Interviewer: The target is an ethanolamine utilization protein from Eubacteriales, possibly just one domain of it: MDCAGRPGDDREMTVEERGSELVITRLPVEQMGILALGLALEREEKQVLEALLSGRKVRVLESGLEYKQYKKTAPMGVFQKFVALERELREMGVCVIRDRHW

The starting design is a 66-residue minibinder: MLEEIEEMLEEIKDILMEIEEELQNYLGNEAYRRLYKAVSKAQSIVDIAIFMVEREIWREEEEEEQ

Computed backbone of the complex, before any changes:
Amino acid sequence: MDCAGRPGDDREMTVEERGSELVITRLPVEQMGILALGLALEREEKQVLEALLSGRKVRVLESGLEYKQYKKTAPMGVFQKFVALERELREMGVCVIRDRHW
Amino acid sequence: MLEEIEEMLEEIKDILMEIEEELQNYLGNEAYRRLYKAVSKAQSIVDIAIFMVEREIWREEEEEEQ
């Protein structure tokens, strides 16, 4: 209910179908870690994992990676942790792209 | 000076992201998969470098305000 019917909540993970591809347009910090572990607690995480498992191309907008909003304030170790999580997602098959191609 | 370095690092990141996108079409080939992983590692290193440069720029701005 909360995930499916709540308008105006722009902090939730958002995923869009683009032809044969799946594009993650926003990935909150908490869900980034869940997804990188290969887990799914919410519908969107399951959608992404199923796409990856089925061999579909999955992309994420760089601007949609919430952790990057904290570049000026995050401690170095925390920021490095999220950079590592981003790399794990890329190794799982999630390609990071910039908005000018979206 | 630091702003110029940041701009050059951002350009490098753009190129790496484009290469990664192209390589994603060829991950069925092991040699290309290894290249993809190498490019992914390079992206992480460049991201950390950009972060370090941005934090140094911010630190210099604080010193100028004092």
């Amino acid at each position: 209910m909360d995930c499916a019917g709540r308008p105006g909540d722009d902090r939730e993970m958002t995923v869009e179908e683009r032809g044969s591809e799946l594009v993650i347009t926003r990935l909150p910090v908490e869900q980034m870690g869940i997804l990188a572990l290969g887990l799914a607690l919410e519908r969107e995480e399951k959608q992404v994992l199923e796409a990856l498992l089925s061999g579909r191309k999955v992309r994420v907008l760089e601007s949609g990676l919430e952790y990057k909003q904290y570049k000026k304030t995050a401690p170095m170790g925390v920021f490095q942790k999220f950079v590592a999580l981003e790399r794990e997602l890329r190794e799982m098959g999630v390609c990071v792209i910039r908005d000018r191609h979206w | 000076m630091l702003e110029e370095i940041e701009e050059m690092l951002e350009e490098i990141k753009d190129i790496l992201m484009e290469i990664e996108e192209e390589l994603q079409n060829y991950l069925g080939n092991e040699a290309y998969r290894r290249l993809y992983k190498a490019v992914s590692k390079a992206q992480s290193i460049v991201d950390i470098a950009i972060f370090m440069v941005e934090r140094e720029i911010w630190r210099e701005e604080e010193e100028e305000e004092q």

Where do they meet?

Designer: The binder's first helix lies along the target's strand at Cys95 to Ile97 and the following Arg98. Its second crosses the target's helical face, from Arg90 past Val83, Phe79 and Met76 to the loop around Lys71. Every structure and outcome here is a computed estimate, not a measurement.

Interviewer: Is M17K/E20D/K41V/F51K predicted to strengthen or weaken binding?

Designer: To weaken it greatly, with no reliable placement on the target. The binder's Met17 rests against the target's Val96, Ile97 and Arg98, and its Phe51 against Lys71, Met76 and Phe79. Putting lysines into both largely nonpolar contacts is a plausible cause, though no substitution is isolated.

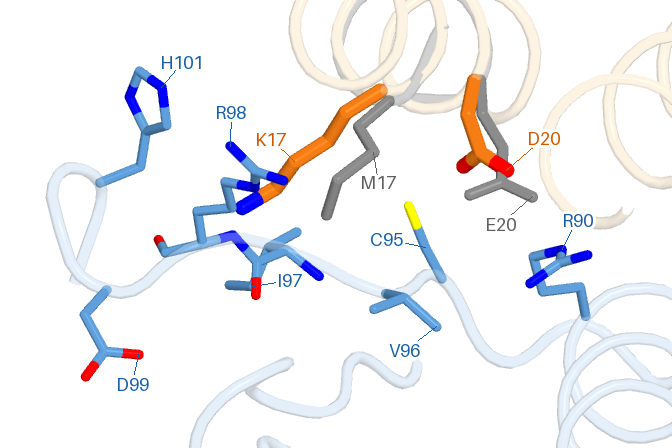
M17K and E20D, laid onto the earlier pose near target Arg90 and Val96 to Arg98, with old side chains gray, new ones orange and target residues blue. The close-ups each come from a single predicted structure, whose polar contacts are dashed; the text goes by what most predictions agree on, which may be fewer bonds.

Interviewer: Would F51A be a gain or a loss?

Designer: Neither, by prediction. Alanine still touches the target's Lys71 and Phe79 but gives up Met76, which the binder's Arg55 now meets. The phenyl ring apparently adds little that can't be replaced.

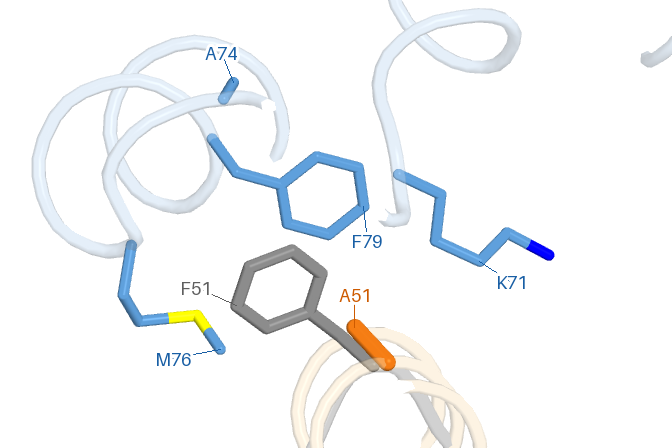
F51A beside target Lys71, Met76 and Phe79.

Interviewer: Is F51Y beneficial, detrimental or neutral?

Designer: Strongly beneficial in the prediction, and it becomes the incumbent, the design to beat. Tyrosine keeps the ring's contacts with the target's Lys71, Met76 and Phe79 and adds hydrogen bonds to the backbone of Ala74 and Met76. The hydroxyl probably supplies the advantage, anchoring the ring to polar groups that phenylalanine cannot satisfy.

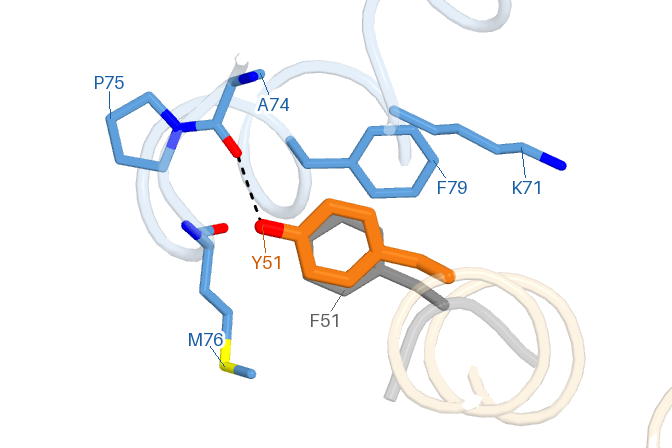
F51Y among target Lys71, Ala74, Met76 and Phe79.

Interviewer: Is the binder worse than the incumbent after K13R/Y36E/W58Y/E62D?

Designer: Yes, it is predicted to bind worse. The binder's Arg13 adds a salt bridge to the target's Glu86 but also approaches the positive Arg90. Glu36 loses tyrosine's backbone hydrogen bond and most of its contact with that arginine, while Tyr58 loses tryptophan's contact with the target's Lys71. The lost aromatic contacts may outweigh the new bridge.

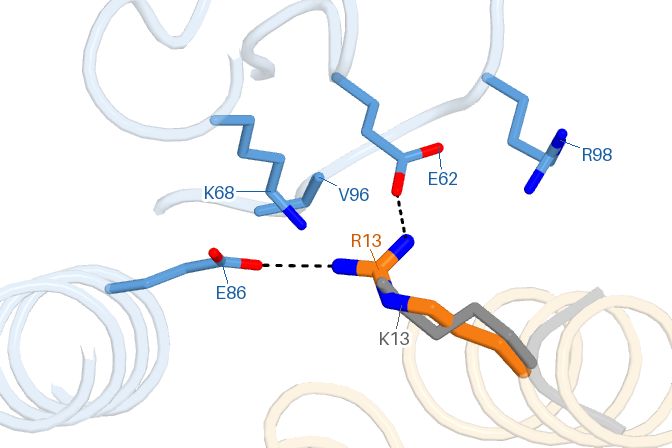
K13R near target Glu62, Lys68, Glu86 and Arg98.

Interviewer: Does R34E/Q43M/I50L strengthen or weaken binding?

Designer: It is predicted to strengthen it and becomes the incumbent. The contacts don't really explain why. Binder position 34 stays off the interface, 50 still only grazes the target's Lys71, and Met43 lies against the target's Arg90 as glutamine did. Methionine may suit the arginine's hydrocarbon stem better, but the credit belongs to the set.

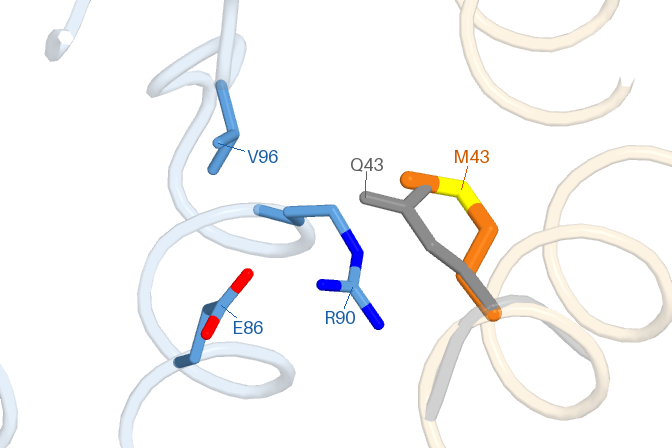
Q43M beside target Glu86, Arg90 and Val96.

Interviewer: Would E20S/Q24H/R33Y/M52I be a gain or a loss?

Designer: A predicted gain, so all of them carry forward. The binder's His24 settles against the target's Lys57 and Cys95 and hydrogen-bonds to the Gly93 backbone, where glutamine had only a light touch. Tyr33 reaches the target's Glu91 backbone, whereas arginine had no lasting partner. Ser20 makes little contact, and Ile52 keeps the contact with target Met76. The new backbone bonds may be what helps.

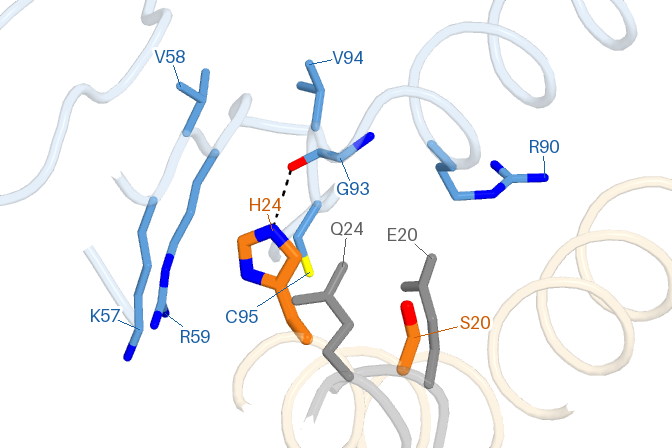
Q24H and E20S near target Lys57, Arg90, Gly93 and Cys95.

Interviewer: Which label fits E21D/H24V/D47N/R55K: beneficial, detrimental or neutral?

Designer: Detrimental, as modelled. The binder's Val24 cannot make histidine's hydrogen bond to target Gly93. Asn47 reduces a salt bridge with target Lys68 to a hydrogen bond, and Lys55 holds less of the target's Lys71 loop. Asp21 gains a bridge to target Arg59, apparently not enough to compensate.

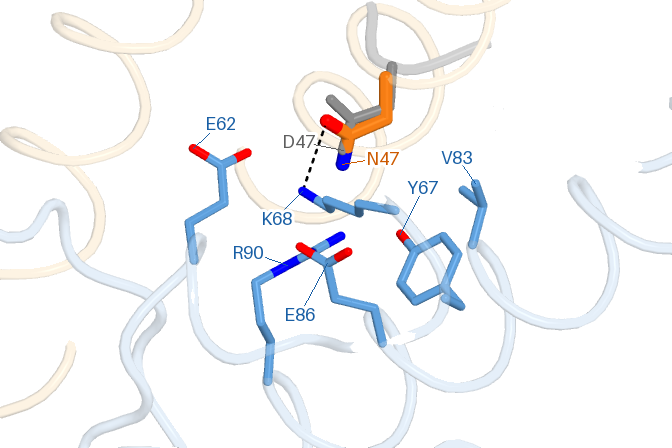
D47N near target Glu62, Lys68, Val83 and Glu86.

Interviewer: Does H24N leave the binder worse than the incumbent?

Designer: No, predicted binding is about the same. Asparagine loses the contact with target Lys57 but keeps Cys95 and the bond to the Gly93 backbone. That suggests a hydrogen-bond donor serves here without needing a ring.

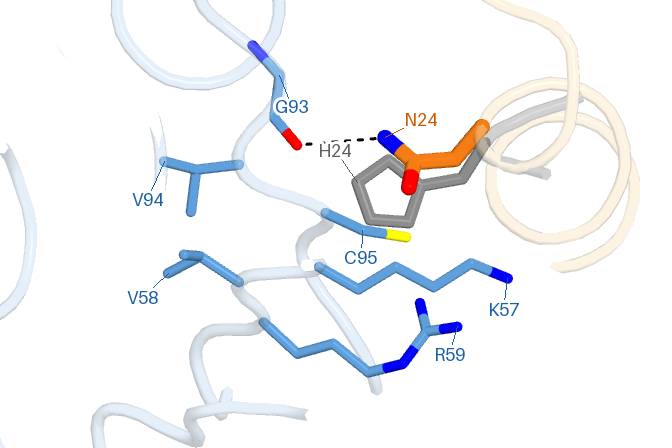
H24N beside target Lys57, Gly93 and Cys95.

Interviewer: Is S20Y expected to strengthen or weaken binding?

Designer: To weaken it greatly, despite new contacts. Serine only brushes the target's Cys95, whereas tyrosine lies against Arg90 and Cys95 and bonds to the backbone of Val94 and Val96. But the binder's Glu21 loses target Ile97, and its His24 and Asn25 both lose target Lys57. The bulky ring may dislodge its neighbours.

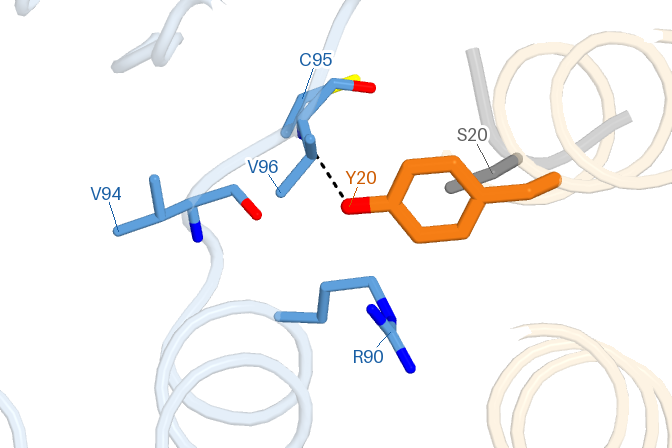
S20Y among target Arg90, Val94, Cys95 and Val96.

Interviewer: Would E10Q be a gain or a loss?

Designer: Neither is predicted. The salt bridge with the target's Arg98 disappears, and glutamine finds no stable partner. That bridge seems dispensable, perhaps because the binder's Asp14 also pairs with Arg98.

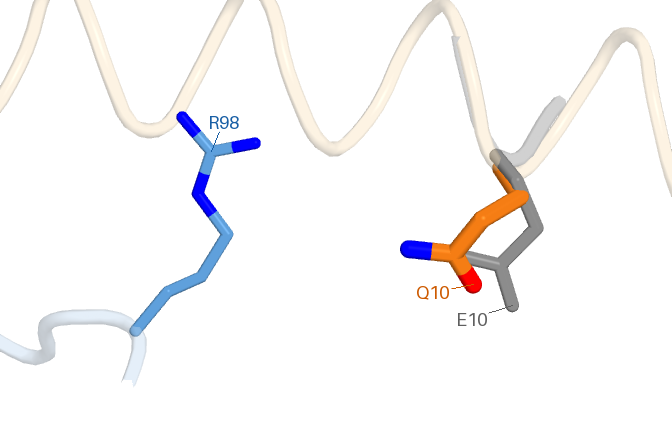
E10Q near target Arg98.

Interviewer: How would you label Y33L/E54D/R55K?

Designer: Detrimental, by prediction. The binder's Leu33 loses tyrosine's bond to the target's Glu91 backbone. Lys55 bonds to the backbone of target Lys72 instead of Lys71 and Ala74, while Asp54 preserves the salt bridge to Lys71. Weaker backbone anchoring could explain it.

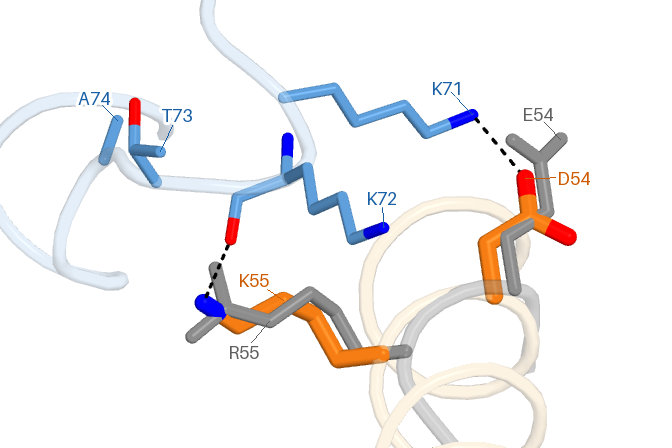
R55K and E54D beside target Lys71 to Ala74.

Interviewer: Is the binder worse after I15T/H24N/K41E?

Designer: No, it is expected to bind about the same. Binder position 15 is off the interface, and Asn24 again keeps the bond to target Gly93. Glu41 leans on the target's Arg87 as lysine did, without forming a salt bridge, which may be why reversing the charge shows no benefit.

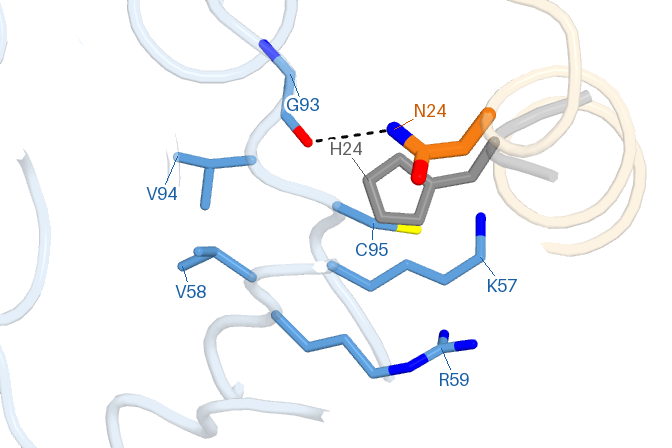
H24N near target Lys57, Gly93 and Cys95.

Interviewer: Does E21K/S40W/E54D/R55Y strengthen or weaken binding?

Designer: It is predicted to weaken it severely, and no trustworthy bound arrangement emerges. The binder's small Ser40 hydrogen-bonds to the target's Arg90 at close quarters, so tryptophan may not fit. Lys21 also brings positive charge near target Arg59, and Tyr55 replaces an arginine that grips the target's loop. Any of these could contribute.

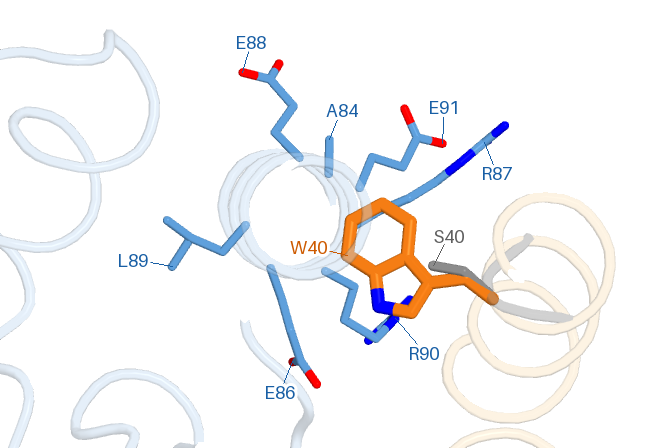
S40W, laid onto the earlier pose, near target Glu86, Arg87, Arg90 and Glu91.

Interviewer: Would E21W/K41Q/Y51W/W58Q be a gain or a loss?

Designer: A large predicted loss. The binder's Trp51 still fills the patch at target Met76 and Phe79, but trades tyrosine's backbone bonds with Ala74 and Met76 for a bond to Lys71. The binder's Ile52 loses Met76, its Gln58 loses Lys71, and its Trp21 shifts from target Cys95 toward Arg59 and His101. I suspect position 51, given the earlier tyrosine result, but this mutant cannot prove it.

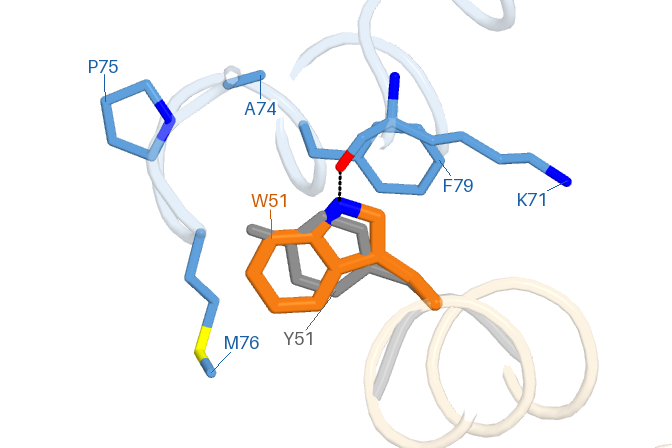
Y51W among target Lys71, Ala74, Pro75, Met76 and Phe79.

Interviewer: Is H24N/M43L/S44A/E54D beneficial, detrimental or neutral?

Designer: Neutral, as computed. Binder positions 40 and 44 lose their hydrogen bonds to the target's Arg90, but Leu43 still lies against it and Ala44 meets Arg87. Asn24 keeps its bond to target Gly93, and Asp54 its bridge to target Lys71. The serine bonds appear expendable in this combination.

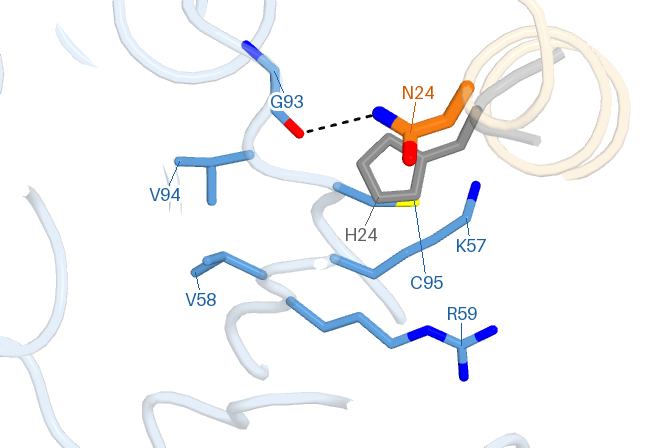
H24N beside target Lys57, Arg59, Gly93 and Cys95.

Interviewer: Is the binder worse than the incumbent after K13Q/D14G/Y36R?

Designer: Yes, predicted binding is far worse. The binder's Gln13 loses the salt bridge to target Glu62, and both Gly14 and the unchanged Glu10 lose theirs to target Arg98. Arg36 gives up tyrosine's hold on target Arg90, and the binder's Tyr33 lets go of Glu91. Glycine may also loosen the helix, so there are several possible causes.

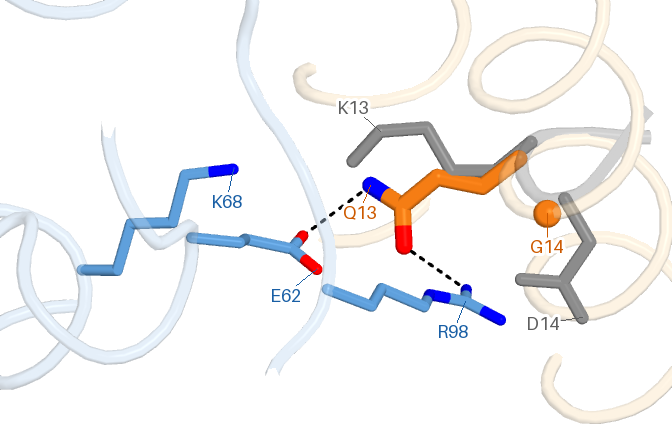
K13Q and D14G near target Glu62, Lys68 and Arg98.

Interviewer: Is E21D predicted to strengthen or weaken binding?

Designer: Neither; it stays about the same. The shorter acid keeps the target's Ile97, leaves Cys95 and forms a salt bridge with Arg59, seemingly an even trade.

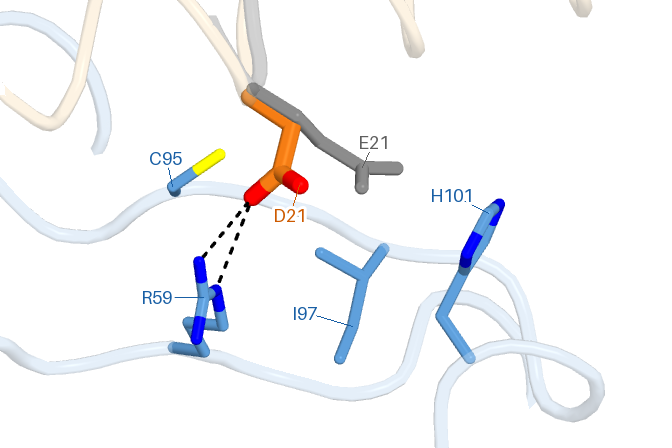
E21D near target Arg59, Cys95 and Ile97.

Interviewer: Would R55K be a gain or a loss?

Designer: Neither, in the prediction. Lysine exchanges arginine's bonds to the target's Lys71 and Ala74 backbone for a bond to that of Lys72, so either base seems adequate. Since E54D also appears in a neutral mutant, Y33L becomes the likeliest cause of the loss with Y33L/E54D/R55K.

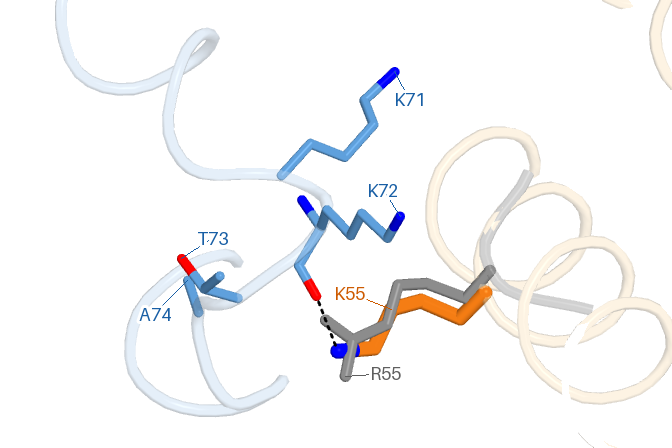
R55K beside target Lys71, Lys72 and Ala74.

Interviewer: Which label fits E18D/E21I/Y36W?

Designer: Detrimental, as modelled. The binder's Asp18 gains a salt bridge to target Arg100 and a hydrogen bond to His101, and Ile21 moves from Cys95 toward His101. Trp36 still covers target Arg90 but lacks tyrosine's backbone bond, and the binder's His24 and Tyr33 lose their backbone bonds to Gly93 and Glu91. Those anchors may be worth more than the new contacts.

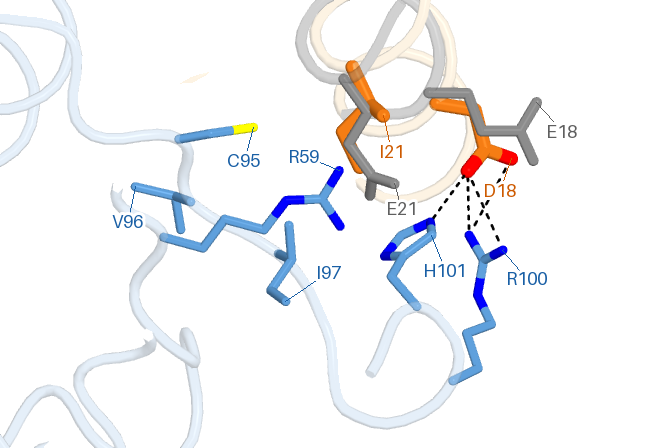
E21I and E18D near target Cys95, Ile97, Arg100 and His101.

Interviewer: Which design comes out best overall?

Designer: The one combining F51Y, R34E/Q43M/I50L and E20S/Q24H/R33Y/M52I. It is predicted to bind far better than the start, with a confidently modelled interface: MLEEIEEMLEEIKDILMEISEELHNYLGNEAYYELYKAVSKAMSIVDIALYIVEREIWREEEEEEQ

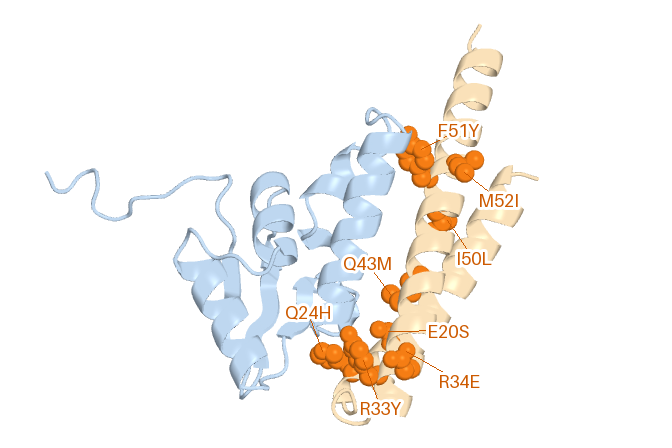
The final complex, with the target pale blue, the binder pale orange and side chains that differ from the start as orange spheres.

Interviewer: What does this target want from a binder?

Designer: Above all, the predictions favor tyrosine at binder position 51, with its ring against the target's Met76 and Phe79 and hydrogen bonds to the nearby backbone. They also seem to favor other backbone anchors: histidine or asparagine at 24 for target Gly93, and tyrosines at 33 and 36 for target Glu91 and Arg90, though the evidence for those tyrosines comes from combined substitutions.

The preferred design keeps nonpolar side chains at binder positions 17, 43, 48 and 52, and tryptophan at 58. Its Lys13, Asp14, Asp47 and Glu54 pair with the target's Glu62, Arg98, Lys68 and Lys71 respectively. There is room for either acid at binder position 21, either arginine or lysine at 55, and glutamine at 10.

The predictions argue clearly against tyrosine at binder position 20 and, less certainly, against bulk at 40, lysine at 17 or 51, tryptophan at 51, and stripping the charges from 13 and 14 together. They favor new contacts that leave the existing anchors in place.